# A nanobody against an HPr-rel-A system PqqD family protein

The target is an HPr-rel-A system PqqD family protein from Bacteroidota, and the sequence shown may be a single domain of it.

Target sequence: MTRIKKNIAISDSGFVFDPGTGDSYSLNPTGLEIVQLIKSGKDFQQVLAEMSIKYEVDPESFERYYYDFTTTLKQLRLTESDGED

Starting nanobody: DVQLVESGGGLVQPGGSLRLSCAASGFTLDSYVMSWFRQAPGKEREFIGAILSRGSLTYYAVSEKGRFTISRDNSKNTLYLQMNSLRPEDTAVYYCAATLIGLDFRNEGQILYWGQGTLVTVSS

This is the structural model for those sequences.
């Protein structure tokens, strides 16, 4: 399960700031919606369900996008390590 | 290392066409959002359009609708910009760009890799 680092600031405009690294990023609208759902504790199936209410979503195409996007979050060091508390 | 190399620029008359190429190395095109920008003399770099990863979905700046077409050939790891009905106002350095899925690809501050650019001159 992907988890966003607790100290990451995310604005409603898609601006993301990591005070620990000093890095900032701008998300597109789809990325912002997904990261807000992840930050609220949703897993992939829950994210898919909520996005499917709003949009015509092909589940296989969305799954690929979702995991490509979570890979982006990991590359930008915005996620916590899995299973390591 | 990631490298983007644009080619195909040159001198063209108004109303003409050009096809720009961007050869990528160090990564595969389908793993990134690929885009084109341009910078006219004395102006800020502006977004032209993008092709989203894993699909054929394209997004264009409103001002470029209908004249420019972005495509890619994954077997050659190459991005293309077909420009038609060129005008003197299209004179600029054209840049190939890459960023990660989910980042705002219209924002040049979110671009991870830039090419060095290819000059297009449209002269009347």
């Amino acid at each position: 399960m992907t988890r966003i680092k607790k100290n990451i600031a995310i604005s409603d405009s898609g601006f993301v700031f990591d005070p620990g690294t000093g890095d900032s990023y701008s998300l597109n609208p789809t990325g912002l919606e997904i990261v807000q759902l992840i930050k609220s504790g949703k897993d992939f199936q829950q994210v898919l369900a909520e996005m499917s209410i709003k949009y015509e979503v092909d589940p296989e195409s969305f799954e690929r996008y979702y995991y490509d996007f979570t890979t982006t979050l990991k590359q930008l060091r915005l996620t916590e390590s899995d299973g390591e508390d | 290392d990631v490298q983007l190399v644009e080619s195909g620029g040159g001198l063209v008359q108004p109303g003409g066409s050009l096809r720009l190429s961007c050869a990528a190395s160090g990564f595969t095109l389908d793993s990134y959002v690929m885009s084109w920008f341009r910078q006219a003399p004395g102006k800020e770099r502006e977004f032209i359009g993008a092709i989203l990863s894993r699909g054929s979905l394209t997004y264009y700046a409103v001002s470029e609708k209908g004249r420019f077409t972005i495509s890619r050939d994954n077997s050659k790891n190459t991005l293309y910009l077909q420009m038609n009905s060129l005008r003197p106002e299209d004179t600029a350095v054209y840049y190939c760009a890459a960023t990660l899925i989910g980042l705002d690809f219209r924002n040049e501050g979110q671009i991870l890799y830039w090419g060095q650019g290819t000059l297009v001159t449209v002269s009347s």

The site combines a strand from Tyr25 to Leu27, the loop residue Asn28, and a helical surface that includes Arg64, Tyr65, Asp68, Phe69, Thr72 and Leu76. The starting nanobody engages it mainly through CDR3, while Arg54 in CDR2 forms a salt bridge with target Asp68. Numbering is sequential along each chain and follows no antibody scheme.

Every structure and every effect on binding described here comes from calculation, with nothing measured. Each candidate adds one substitution to the reference, the best design up to that point, and is compared with it.

## CDR3 along the target strand

Gln110→Thr in CDR3 gives a poorer predicted binder. The glutamine rests against target Tyr25 and Ser26 and hydrogen-bonds to the Ser26 backbone. The candidate has no reliable modelled placement, but a short, branched threonine plausibly cannot reach as far.

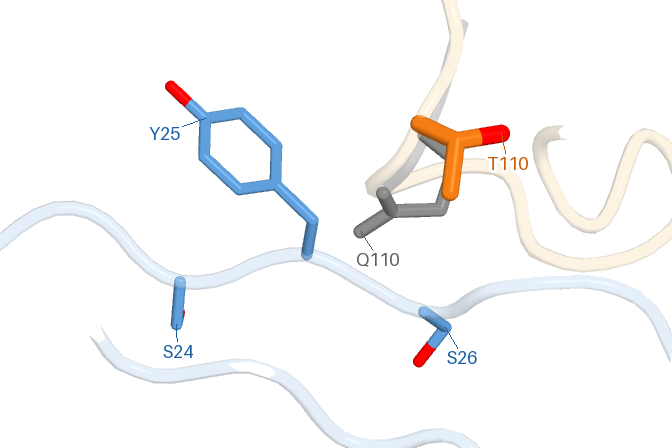
Gln110→Thr overlaid on the reference pose near target Tyr25 and Ser26, with the old side chain gray, the new one orange and target residues blue. In every panel, a dashed line is a polar contact in that particular model; the discussion ignores those that don't recur across predictions.

Leu103→Phe, also in CDR3, is disfavored by the calculation. The leucine touches target Leu76 while its backbone hydrogen-bonds to Asn28. Phenylalanine is hydrophobic too, so its bulk and flat shape may be the trouble, although the new complex is too uncertain to show this.

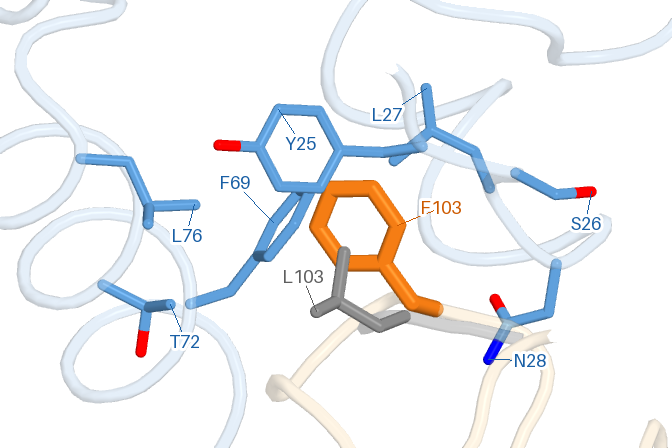
Leu103→Phe among target residues including Asn28, Thr72 and Leu76.

Leu103→Trp is predicted to bind more weakly than the reference. No dependable pose shows whether the contacts with target Leu76 and Asn28 survive. Both aromatic results suggest that this space suits a smaller, aliphatic side chain.

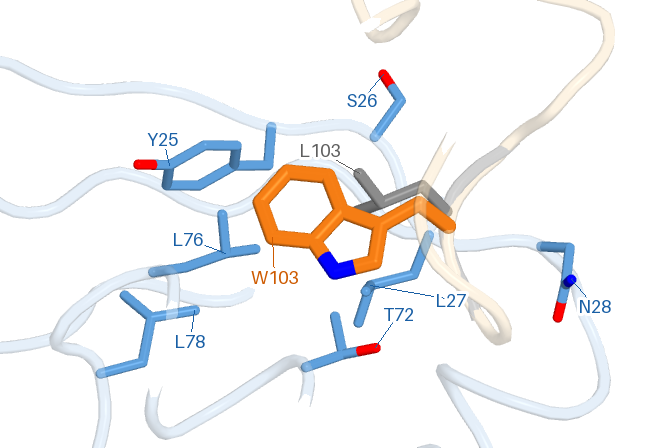
Leu103→Trp superimposed on the reference pose, with target Asn28, Thr72 and Leu76.

With Asp104→Ser, the nanobody is less likely to bind, by the model. This CDR3 aspartate lies against target Ser26, and their backbones share a hydrogen bond. Serine could in principle keep that bond, yet the candidate cannot be placed with confidence, which hints that the side chain matters as well.

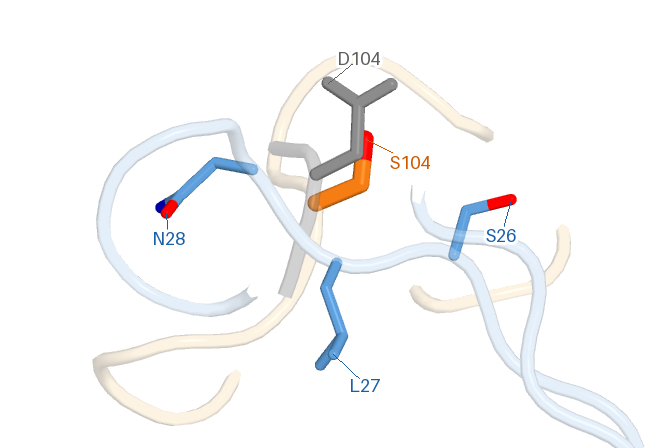
Asp104→Ser laid over the reference pose beside target Ser26, Leu27 and Asn28.

## CDR1 and CDR2

Val33→Thr in CDR1 gives a better predicted binder and becomes the reference. Neither residue makes a consistent target contact, but contacts appear elsewhere: binder Ser53 meets target Tyr65, binder Phe105 meets target Asn28, and the binder's Gly102 backbone gains a further hydrogen bond to Asn28. Exchanging a methyl for a hydroxyl probably acts indirectly, by adjusting how the binding loops sit.

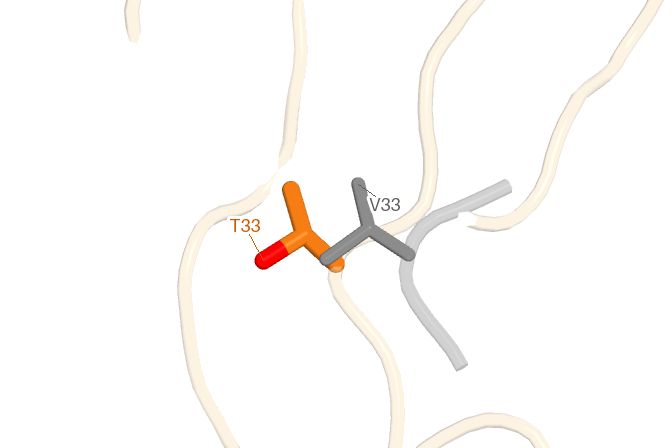
Val33→Thr, with no target residue near enough to be drawn.

The calculation disfavors Ser53→Gly in CDR2. The serine leans on target Tyr65, whereas glycine keeps no regular contact with the target. Removing the side chain gives up a small packing surface and may also loosen the loop.

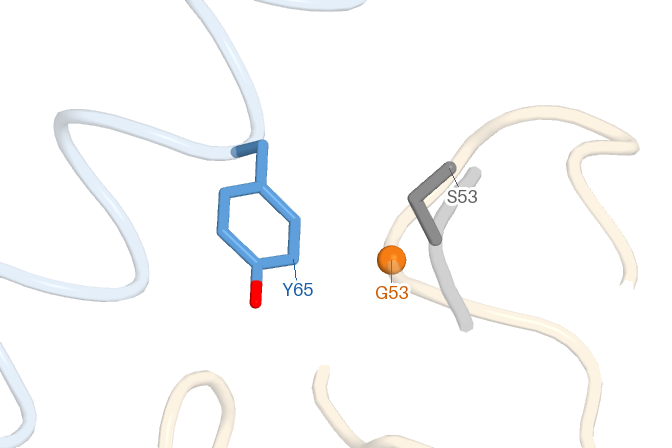
Ser53→Gly next to target Tyr65.

## CDR3 between the strand and the helical surface

Ile101→Gly is predicted to weaken binding. In the reference, the isoleucine sits against target Tyr65, Asp68 and Phe69, and its backbone hydrogen-bonds to Thr72. The candidate has no trustworthy pose; lost packing and a more flexible loop are both plausible causes.

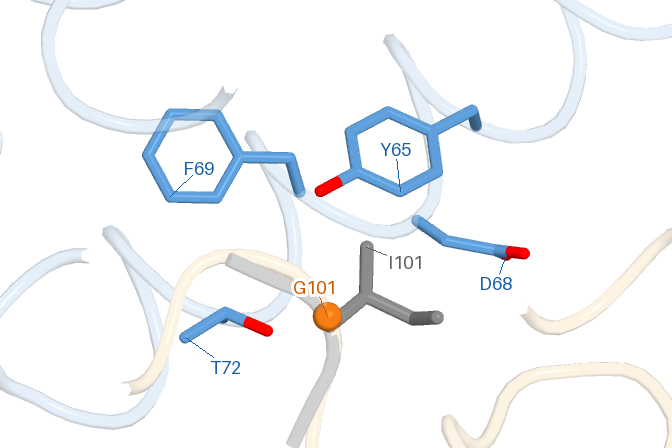
Ile101→Gly overlaid on the reference pose, with target Tyr65, Asp68, Phe69 and Thr72.

Asp104→Asn yields a far poorer predicted binder. The aspartate's backbone pairing and packing with target Ser26 give way to an uncertain placement. Because asparagine is nearly the same size but neutral, the result suggests a role for the negative charge, although the contacts show no salt bridge to explain it.

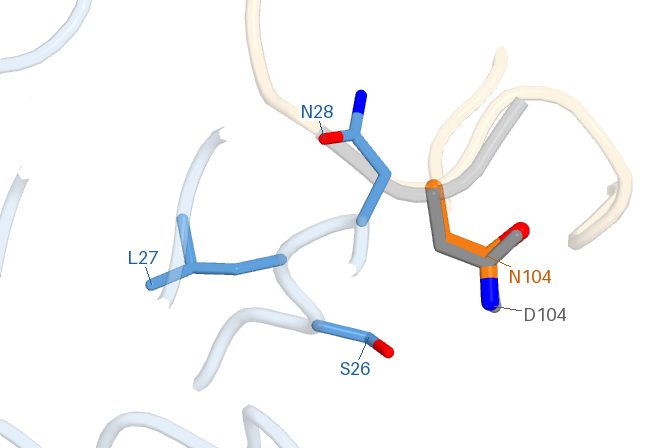
Asp104→Asn alongside target Ser26, Leu27 and Asn28.

Gly102→Asn makes binding much less likely, by the model. The glycine hydrogen-bonds to target Asn28 through its backbone, and the candidate finds no convincing fit. Glycine allows close approach and unusual backbone angles, either of which an added side chain could spoil.

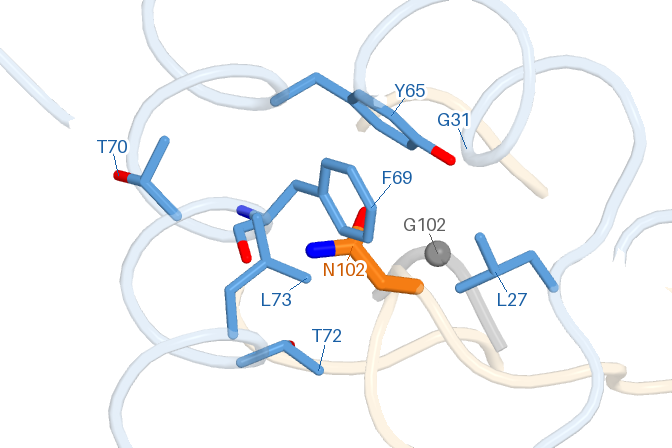
Gly102→Asn set onto the reference pose near target Tyr65, Phe69 and Thr72.

Phe105→Leu is strongly disfavored by the calculation. The binder's aromatic ring lies against target Asn28, and with leucine the complex is no longer reliably modelled. A branched hydrocarbon may be a poorer partner for that amide than a flat ring, though this contact hardly explains so large an effect.

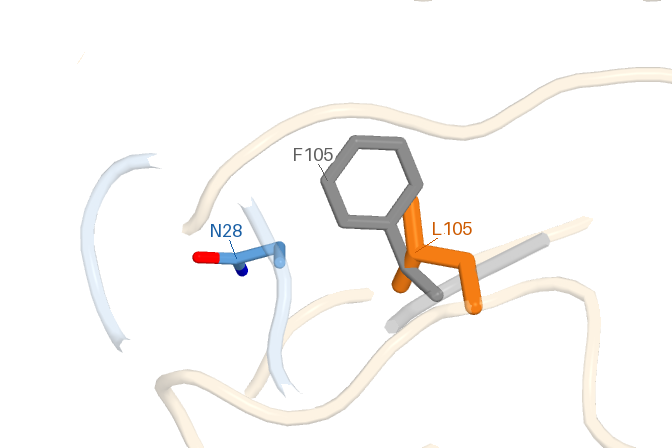
Phe105→Leu beside target Asn28.

The Gly102→Tyr candidate is predicted to bind far more weakly. As with asparagine, no credible pose replaces the one in which the glycine backbone bonds to target Asn28. Two quite different side chains faring so badly suggests that there is little room here.

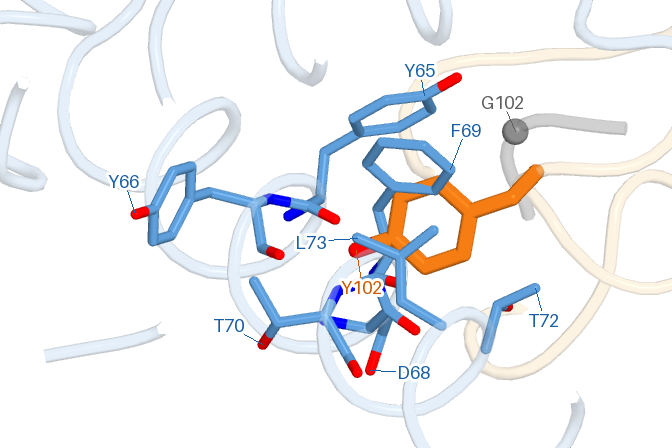
Gly102→Tyr superimposed on the reference pose among target Tyr65, Asp68, Phe69 and Thr72.

Ile101→Pro is predicted to bind more tightly, and it joins Thr33 in the reference. Proline keeps the contact with target Asp68 and the backbone hydrogen bond to Thr72, but here lacks isoleucine's contacts with Tyr65 and Phe69. Binder Arg54 now reaches Tyr65, while binder Gly102 loses its additional bond to Asn28. Since flexible glycine is disfavored at this position and rigid proline favored, holding the loop's shape may matter more than extensive packing.

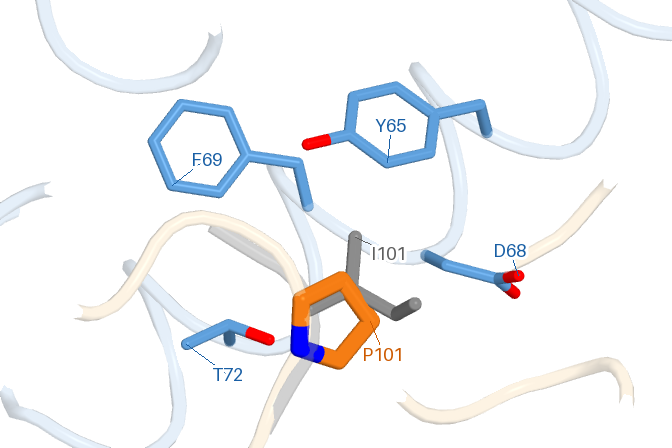
Ile101→Pro facing target Tyr65, Asp68, Phe69 and Thr72.

## The CDR2 and CDR3 edges of the interface

Ser53→Arg produces a much poorer predicted binder. The small serine fits against target Tyr65, whereas the arginine candidate has no well-defined placement. A long, positive side chain may be hard to accommodate so near binder Arg54 and target Arg64.

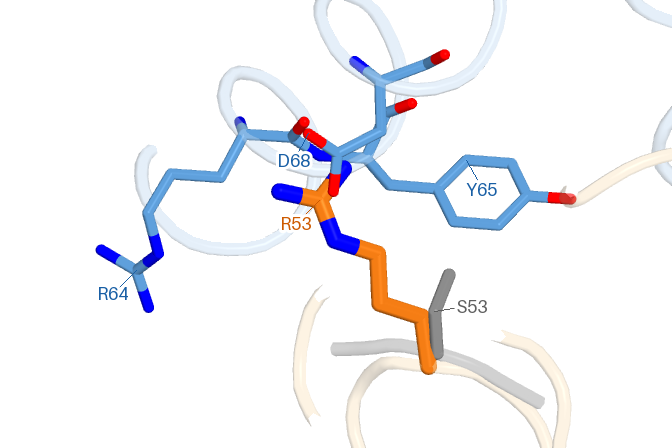
Ser53→Arg laid over the reference pose, with target Arg64, Tyr65 and Asp68.

The calculation favors Phe105→Glu, which is carried forward with Thr33 and Pro101. A hydrogen bond to target Asn28 replaces the ring's packing there, and binder Asn107 and Gln110 both gain hydrogen bonds to target Ser26. A carboxylate can accept a hydrogen bond from an amide, which leucine's side chain cannot, and this may explain the opposite outcomes at this position.

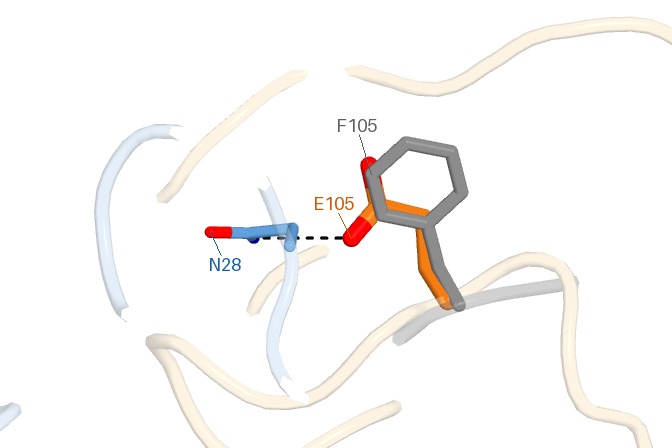
Phe105→Glu next to target Asn28.

Asp104→Glu is less likely to bind than this new reference, by the model. Glutamate keeps the backbone bond to target Ser26 and the packing against Ser26 and Leu27, and it also touches Asn28. However, binder Asn107 and Gln110 lose their newly gained bonds to Ser26. With the charge unchanged, the extra length appears to disturb the neighboring polar contacts.

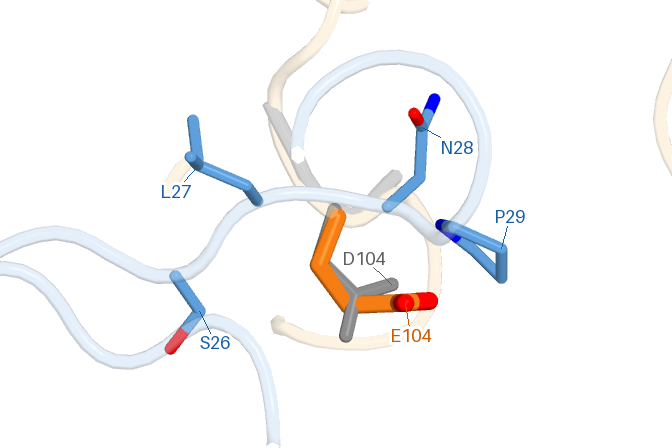
Asp104→Glu along target Ser26, Leu27, Asn28 and Pro29.

Ser53→Arg, now on the reference containing Glu105, is again predicted to bind far more weakly. Serine only grazes target Tyr65 and Asp68 here. The arginine lands close to target Arg64, and binder Arg54 loses its salt bridge with Asp68, supporting the inference that extra positive charge upsets this edge.

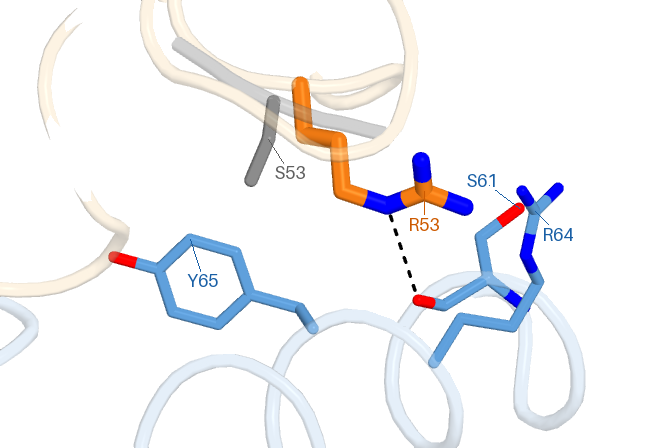
Ser53→Arg with the reference binder overlaid on the new pose, near target Ser61, Arg64 and Tyr65.

## The center of the CDR3 contact

Gly102→Asn, repeated on the current reference, is heavily disfavored by the calculation. Asparagine retains the backbone pairing with target Asn28, still hydrogen-bonds to Tyr65, and adds packing against Gly31, Tyr65 and Phe69. Its binder neighbors give up contacts, however: Pro101 loses both target Asp68 and its bond to Thr72, and Leu103 loses its backbone bond to Asn28. The side chain seems to make room for itself by displacing the loop.

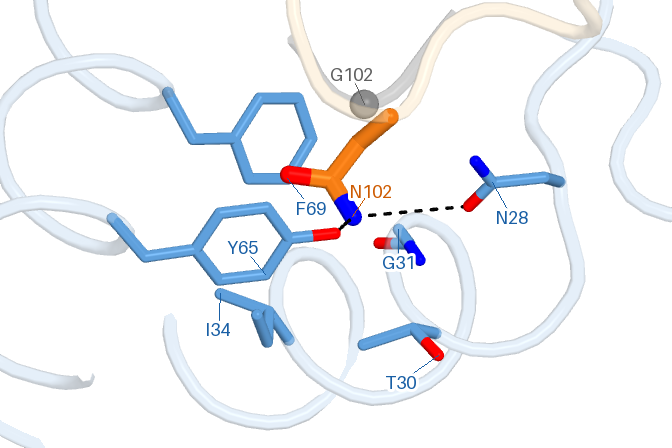
Gly102→Asn among target Asn28, Gly31, Tyr65 and Phe69.

Leu103→Glu gives a far poorer predicted binder. The leucine nestles against target Thr72 and Leu76, with its backbone bonded to Asn28, and no reliable pose emerges for glutamate. Placing a charge on this largely nonpolar patch probably costs hydration without supplying a suitable partner.

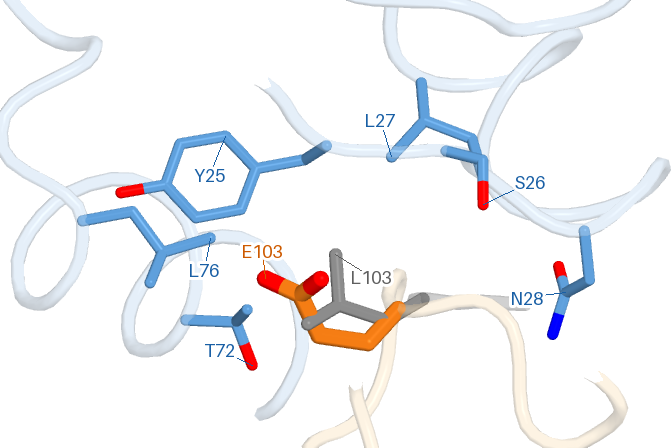
Leu103→Glu set onto the reference pose near target Asn28, Thr72 and Leu76.

## The whole interface

The best design is Val33→Thr + Ile101→Pro + Phe105→Glu. It is a far better predicted binder than the starting nanobody, although its interface is modelled with only moderate confidence.

Final sequence: DVQLVESGGGLVQPGGSLRLSCAASGFTLDSYTMSWFRQAPGKEREFIGAILSRGSLTYYAVSEKGRFTISRDNSKNTLYLQMNSLRPEDTAVYYCAATLPGLDERNEGQILYWGQGTLVTVSS

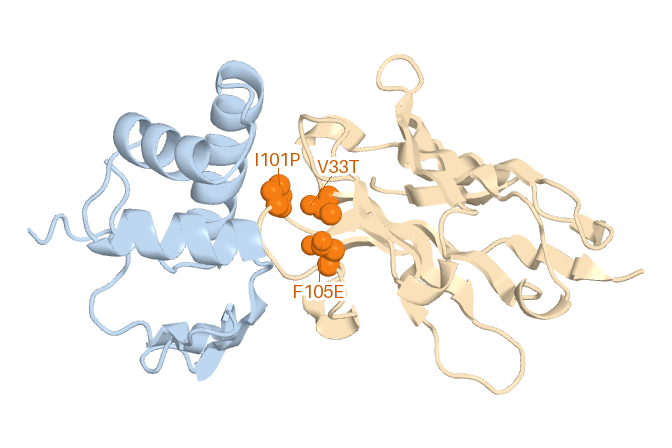
The final complex, with the target pale blue, the binder pale orange and the side chains from Val33→Thr + Ile101→Pro + Phe105→Glu as orange spheres.

The predictions favor a CDR3 whose backbone, from positions 101 to 104, hydrogen-bonds to target Ser26, Asn28, Tyr65 and Thr72. Among the residues tried, they prefer rigid proline at 101, glycine at 102, aliphatic leucine at 103 and short, acidic aspartate at 104. Beside this stretch they favor polar side chains with enough reach: Glu105 for target Asn28 and Gln110 for target Ser26, which binder Asn107 also contacts. Outside CDR3, they prefer threonine at 33 and a small serine at 53, next to the salt bridge between binder Arg54 and target Asp68.

The calculation disfavors glycine at binder positions 53 and 101, arginine at 53, aromatic or acidic residues at 103, leucine at 105 and threonine at 110. It also argues against adding a side chain at 102 or making even conservative changes at 104, where a residue can gain contacts of its own while its neighbors lose their hydrogen bonds to the target.